The target was the molybdopterin synthase catalytic subunit from Bacteroidota, or possibly one domain of it.

Target sequence: MEGNKHLMQGPIPAAFIAEQIGRHSDKLNIGAHAFFLGQVRSDCVEGKTVTAIEYSAYEEMILPVVKTLKEDLFNRFSDLVCLHIWHSIGVVKAGEASLLVIISTGHRKEAFQALEACVELIKEKLPVWKKELFSDGTARWI

Starting nanobody (VHH), numbered sequentially along the chain: EVQLVESGGGLVQAGGSLRLSCVASGITLANKMTAWYRQPPGNERDWVATIVDEYTKYADSVKGRFTVSRDNAKNTLYLQMNSLEPEDTATYYCWDKRNKIWGQGTLVTVSS

Structure prediction before any mutation:
């Protein structure tokens, strides 16, 4: 799939996160990394428990939307060196990770600022839909 | 206060057209992911169409008949519905991804 490099079927494994950390050791102009890991919570709503979230995406829109998001952040943050985004599709159980964002900058100040801005843009623009699955077999869109 | 208000629904004969509007207040719709959903009588809400930036996507059941658009100056999302079929009968809702807010809905009834 052309848009598939930002999407991952199922949860984001801990080994994948460790692998991404290791890939940045060659960039000697990086002084800070900031990570955001979105995890599925087991919320209790009116006597039933969220057991999973089912994510869906319009894959053809992912690549151009992420490209625009990256261009915006690189224009806004001159210290920004790397920006990586991965989002799960399919079923992700409570306790598992569904979103990984890696921000790498020369110094720590812009790492924090760019990470916050990136997560806000993802919440606003990334074409991913969520369906909460409950312990009683019911579901709702969120 | 963030609010989405749908309008433009009504009774229409099969083959007809309607344009739905969703006026936003308290948020700006420009450059954000917003969508139309519909809930047929006795059924769950189904996705209809999405717009983000200049990109649009449609459910297969409405492709070629429905068009989603946005007027940023009026902060309004539109759904142009053409060649309506009885199966399009539903309450239509607009949805804002960022704030997870639904409008109150507007009823569309397509008679044969």

All structures and outcomes were computed rather than measured, with effects on binding predicted by scoring modelled interfaces.

## Variant 1: K97D+R98Y

The double CDR3 edit K97D+R98Y was inferior by the score to the starting design, which served as the baseline. The binder's Lys97 had hydrogen-bonded to the backbone of target Lys123 and rested against Leu126, while its Arg98 had formed a salt bridge with target Glu120 and lain along Lys123 and Glu124. The variant could not be placed reliably, and the loss could not be assigned to either edit alone.

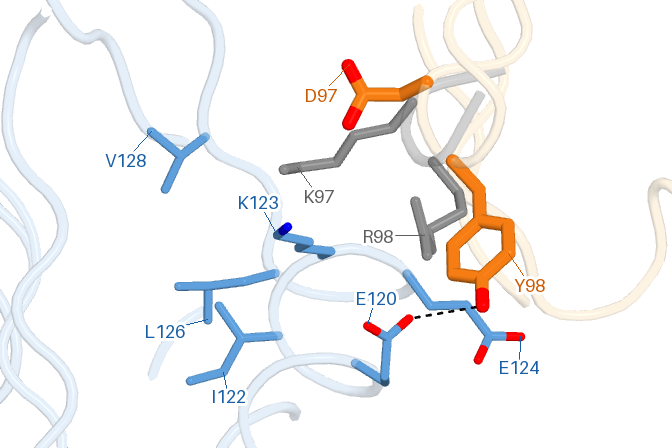
K97D+R98Y near target Glu120, Lys123, Glu124 and Leu126, with old side chains in gray, new ones in orange and target residues in blue. The close-ups each come from a single predicted structure, whose polar contacts are dashed; the discussion ignores those that don't recur across predictions.

## Variant 2: K57V

With K57V, in CDR2, the modelled interaction became weaker. Lys57 had lain against target Tyr58 and Met61, whereas the valine variant found no dependable binding mode. The short, branched side chain may have lacked the reach of lysine's hydrocarbon stem.

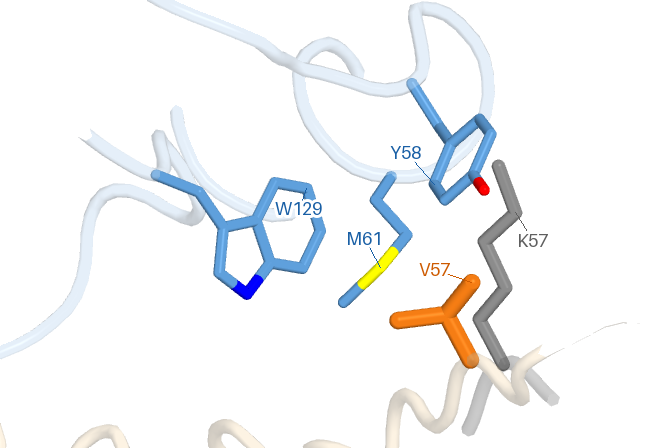
K57V beside target Tyr58, Met61 and Trp129.

## Variant 3: K32H

The CDR1 edit K32H was inferior by the score. Lys32 had rested on target Glu124, and with histidine the binder's placement became uncertain. A long, positive side chain plausibly suited this acidic neighbor better than a mostly neutral ring, although no salt bridge had been modelled.

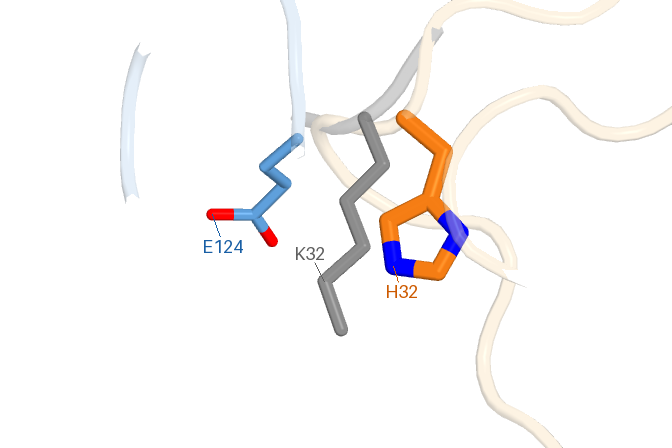
K32H next to target Glu124.

## Variant 4: D53I

D53I, in CDR2, weakened the modelled interaction. Asp53 had formed a salt bridge with target Lys125, which isoleucine could not reproduce. No convincing complex emerged, suggesting that the aliphatic side chain offered too little in exchange.

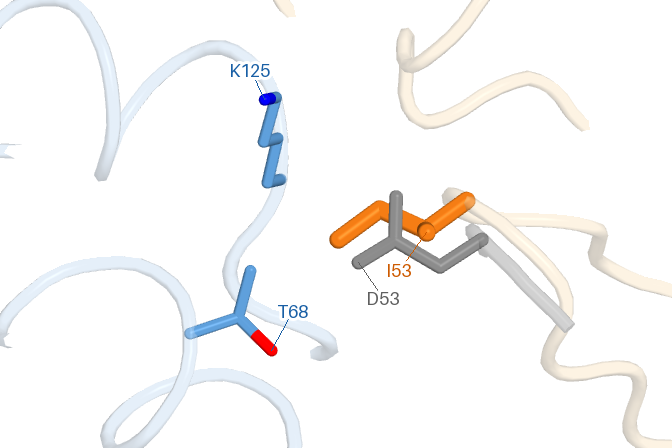
D53I near target Thr68 and Lys125.

## Variant 5: D53Y

D53Y was superior by the score and became the baseline. Tyrosine gave up the salt bridge but settled against target Val65, Thr68 and Lys125. Elsewhere, binder Tyr55 gained contact with target Val65 and a hydrogen bond to Thr68, and binder Asn31 gained a backbone-mediated hydrogen bond to target Lys125. The broad ring appeared to seat CDR2 more fully on the helical surface, outweighing the lost charge pair.

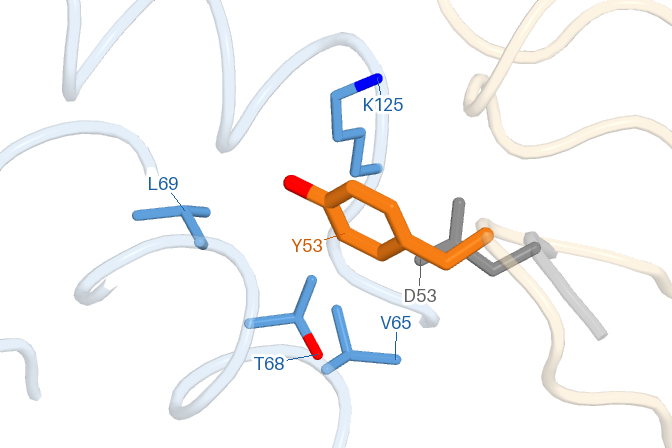
D53Y among target Val65, Thr68, Leu69 and Lys125.

## Variant 6: Y55M

The modelled interaction grew weaker with Y55M, also in CDR2. Methionine kept the tyrosine's contacts with target Pro64 and Val65 but lost its hydrogen bond to Thr68. The bond from binder Tyr37 to target Trp129 also disappeared, as did the packing of binder Arg98 against target Glu120. Nonpolar contact alone seemed insufficient at position 55.

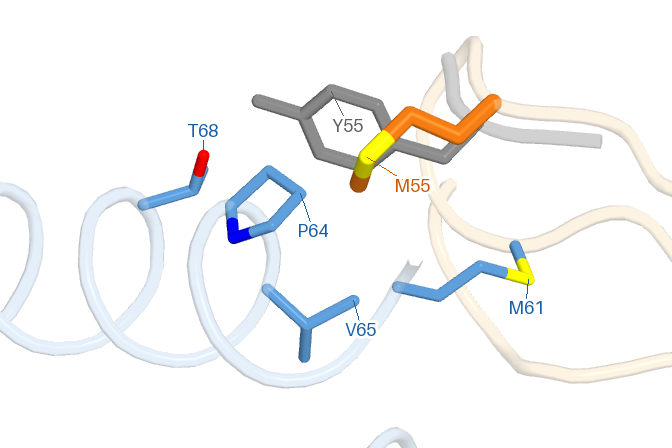
Y55M beside target Pro64, Val65 and Thr68.

## Variant 7: Y53L

Y53L was far inferior by the score. Tyr53 had spanned target Val65, Thr68 and Lys125, but the leucine variant had no credible orientation on the target. Together with the isoleucine result, this suggested that the site rewarded tyrosine's flat ring or hydroxyl rather than hydrophobicity in general.

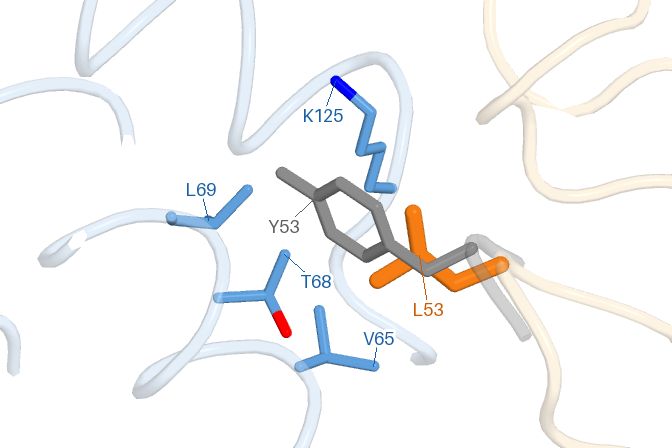
Y53L near target Val65, Thr68, Leu69 and Lys125.

## Variant 8: K97N

K97N made the modelled interaction much weaker. In the baseline, Lys97 hydrogen-bonded to the backbone of target Ile122 and Lys123 and leaned on Leu126. With asparagine, no reliable complex was obtained. Lysine's length and positive charge probably let it engage carbonyls at the end of the target helix, which neither asparagine nor the earlier aspartate could do as well.

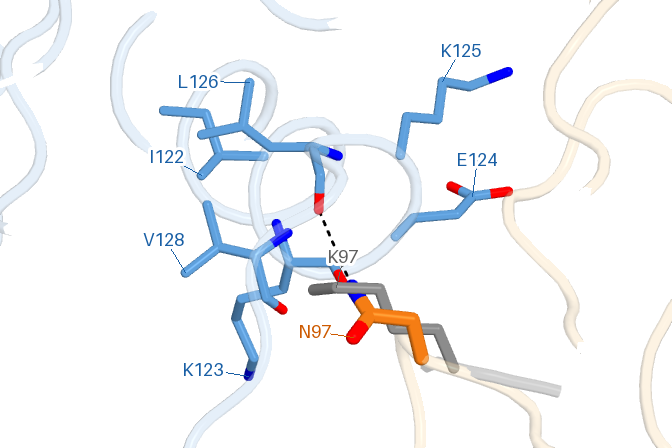
K97N beside target Ile122, Lys123 and Leu126.

## Variant 9: R98N

By the score, R98N was also far inferior. Arg98 had paired with target Glu120 while lying across that residue, Lys123 and Glu124, and the asparagine variant could not be positioned with confidence. Because the edit removed both charge and bulk, either could have mattered.

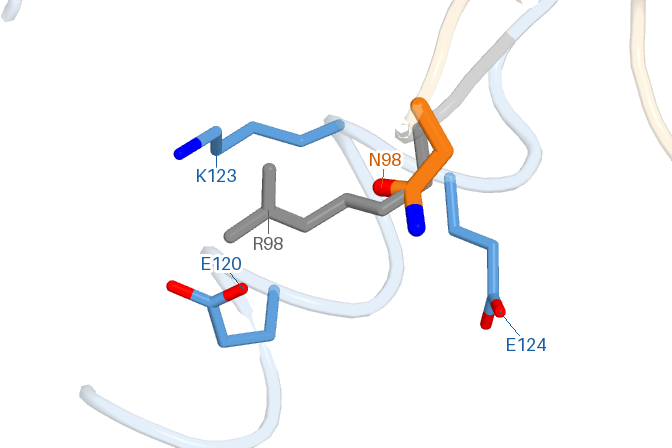
R98N near target Glu120, Lys123 and Glu124.

## Variant 10: V52D

A much weaker modelled interaction followed V52D, in CDR2. Val52 had touched target Lys125, and the variant yielded no trustworthy binding geometry. Although aspartate might have paired with that lysine, the cost of burying a carboxylate in largely nonpolar surroundings probably dominated.

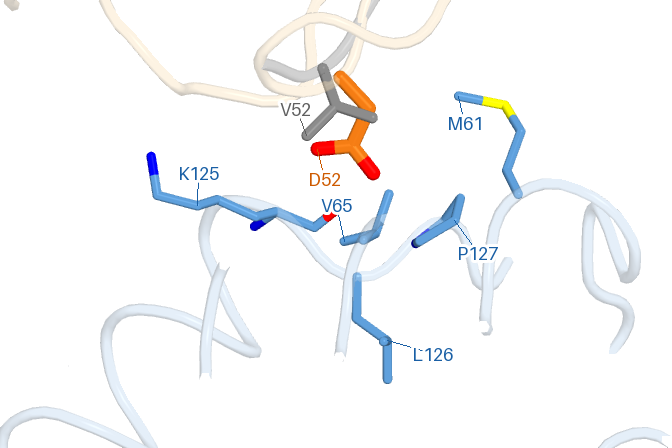
V52D laid onto the baseline's pose, with target Met61, Val65, Lys125 and Pro127.

## Variant 11: K100E

The CDR3 edit K100E strengthened the modelled interaction and was carried forward. Lys100 had placed a positive charge close to target Lys130, whereas glutamate formed a salt bridge with it. Binder Thr50 also gained contact with target Met61. Turning a repulsion into an attraction was the most likely source of the gain.

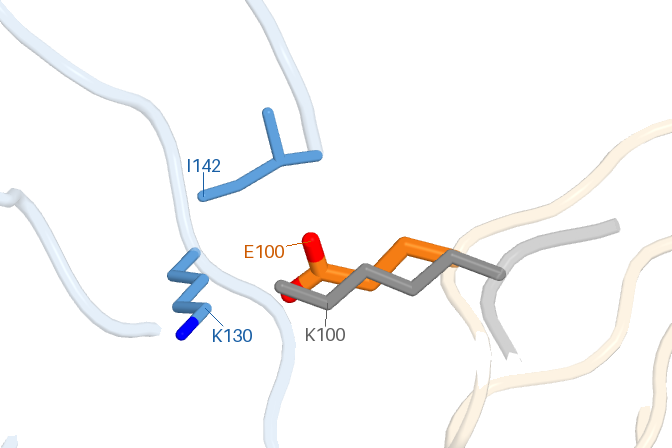
K100E beside target Lys130 and Ile142.

## Variant 12: N31T+K57F

N31T+K57F proved superior by the score, and both edits entered the baseline. In CDR1, Asn31 had only grazed target Lys125, whereas threonine hydrogen-bonded to it. Phe57 retained the contact with target Met61, a good partner for an aromatic ring, but gave up Lys57's contact with Tyr58 and its salt bridge with Glu60.

Binder Trp47 also reached target Met61, and binder Tyr53 gained a hydrogen bond to target Asp72. Meanwhile, binder Thr50 drew away from target Met61 and Trp129, and binder Lys97 lost its bond to the target's Ile122 backbone. Neither edit was tested alone, so the gain belonged to the pair.

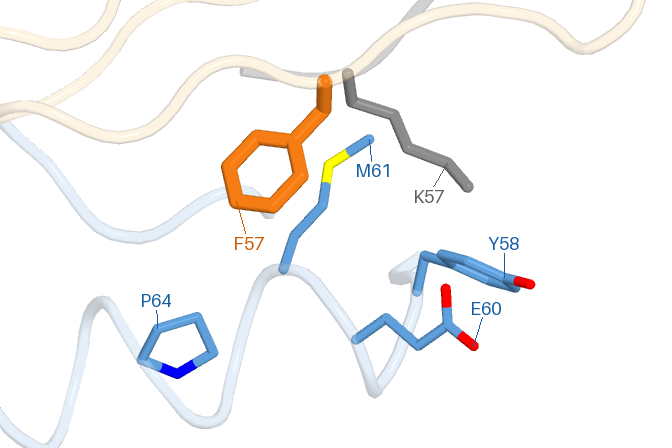
K57F, one of the two edits, near target Tyr58, Glu60 and Met61.

## Variant 13: R98Y

R98Y on its own was roughly level by the score, and arginine was retained. Tyrosine replaced the salt bridge to target Glu120 with a hydrogen bond, kept contact with Lys123 and Glu124, and removed a positive charge from beside Lys123. Given the asparagine result, size with hydrogen-bonding ability seemed more important than charge. This also cast suspicion on K97D in the first variant, although the baseline had since changed.

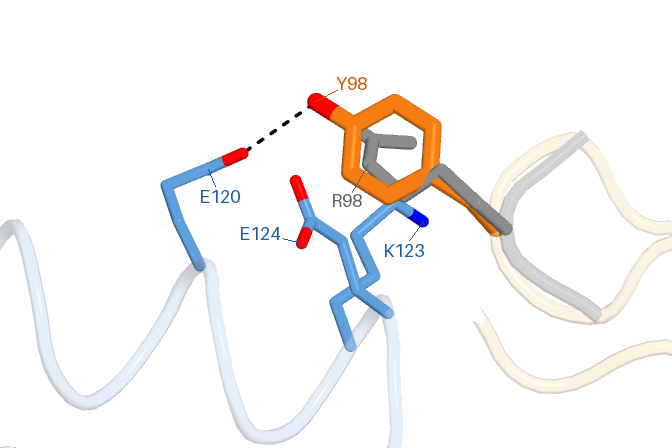
R98Y against target Glu120, Lys123 and Glu124.

## Variant 14: Y55R

Y55R left the modelled interaction weaker. Arginine still touched target Pro64 but lost the tyrosine's contact with Val65 and hydrogen bond to Thr68. Gains elsewhere, including binder Trp47 against target Tyr58 and binder Thr50 against target Met61, did not compensate. Both replacements at position 55 had lost the ring and the Thr68 bond, suggesting that one or both mattered.

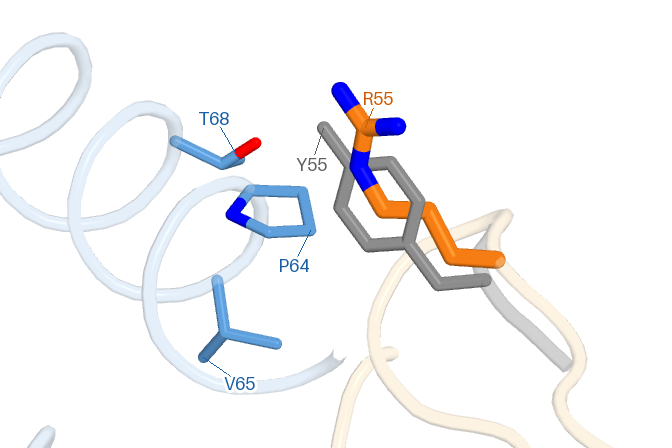
Y55R beside target Pro64, Val65 and Thr68.

## Variant 15: E100P

E100P was inferior to the baseline by the score. The salt bridge from Glu100 to target Lys130 vanished, and proline made no persistent contact in its place. This supported a benefit from the attraction itself, beyond relief of repulsion, although proline may also have constrained CDR3.

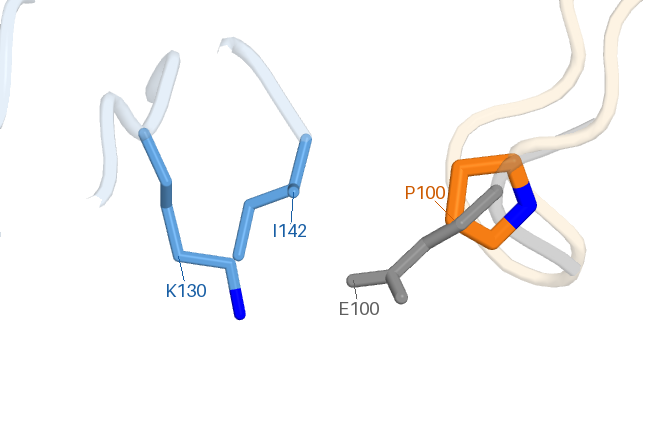
E100P near target Lys130 and Ile142.

## Variant 16: M33D

The modelled interaction became much weaker with M33D, in CDR1. Met33 had made a main-chain hydrogen bond with the backbone of target Glu124 and nestled against Lys125, Pro127 and Trp129. The variant had no well-defined placement. Aspartate could in principle have kept the backbone bond, so the likelier cause was a short, charged group in a mostly hydrophobic site.

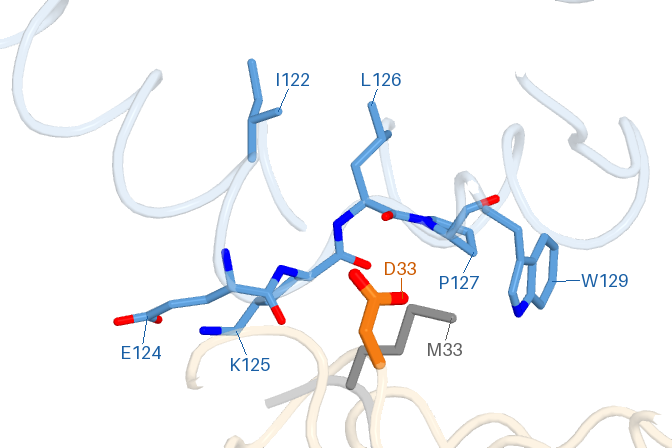
M33D laid onto the baseline's pose, with target Glu124, Lys125, Pro127 and Trp129.

## Variant 17: T50V

T50V, in CDR2, was superior by the score and was kept. Thr50 had made only marginal contact with target Trp129, whereas valine packed against it. Exchanging a hydroxyl for a methyl preserved the shape and probably suited the indole ring better. Binder Trp47 gained packing and a hydrogen bond with target Tyr58, and binder Lys97 recovered its bond to the target's Ile122 backbone, while binder Tyr53 lost its bond to target Asp72.

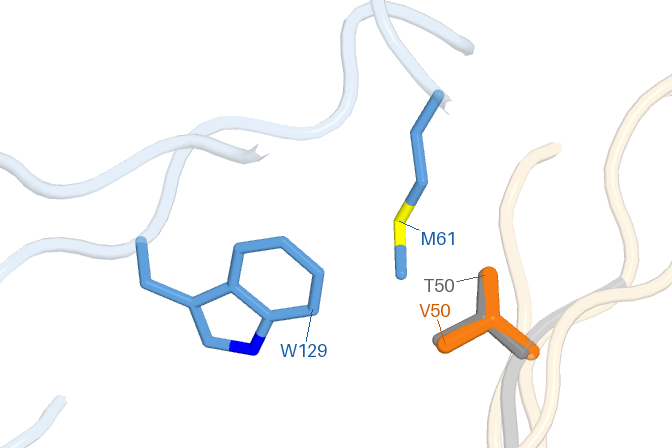
T50V beside target Met61 and Trp129.

## The resulting design and the target's preferences

The best design carried N31T+T50V+D53Y+K57F+K100E. It was far superior to the start by the score, and its interface was predicted with confidence.

Final sequence: EVQLVESGGGLVQAGGSLRLSCVASGITLATKMTAWYRQPPGNERDWVAVIVYEYTFYADSVKGRFTVSRDNAKNTLYLQMNSLEPEDTATYYCWDKRNEIWGQGTLVTVSS

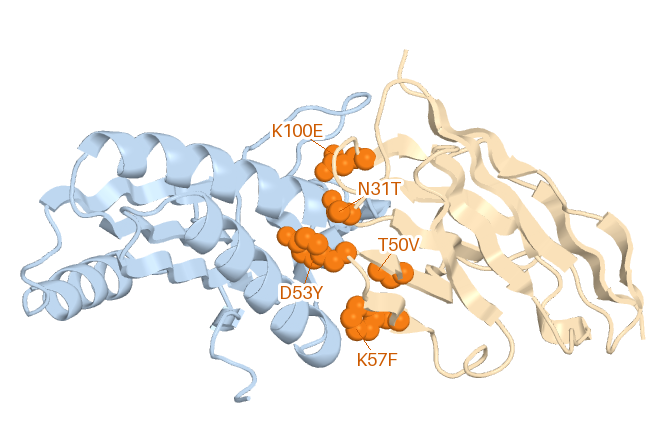
The final complex, with the target in pale blue, the binder in pale orange and side chains that differ from the start as orange spheres.

The predictions favored a nonpolar center around target Pro127 and Trp129, covered by the binder's Met33 and Val50, with Val52 nearby against target Val65 and Lys125. Framework residues Tyr37 and Trp47 also engaged Trp129, but were never varied. Along the target helix bearing Met61, Pro64, Val65 and Thr68, the preference was for aromatic side chains: tyrosine at binder positions 53 and 55, and phenylalanine at 57, the last supported only in combination with Thr31.

Around this center, the predictions favored polar groups with the reach to meet specific partners. These were binder Lys97 for the backbone of target Ile122, Lys123 and Leu126, arginine or tyrosine at 98 for target Glu120, Lys32 beside target Glu124, and Glu100 for target Lys130. They disfavored aspartate at binder positions 33 and 52, aliphatic side chains at 53, methionine or arginine at 55, valine at 57, histidine at 32, short side chains at 97 and 98, and lysine or proline at 100.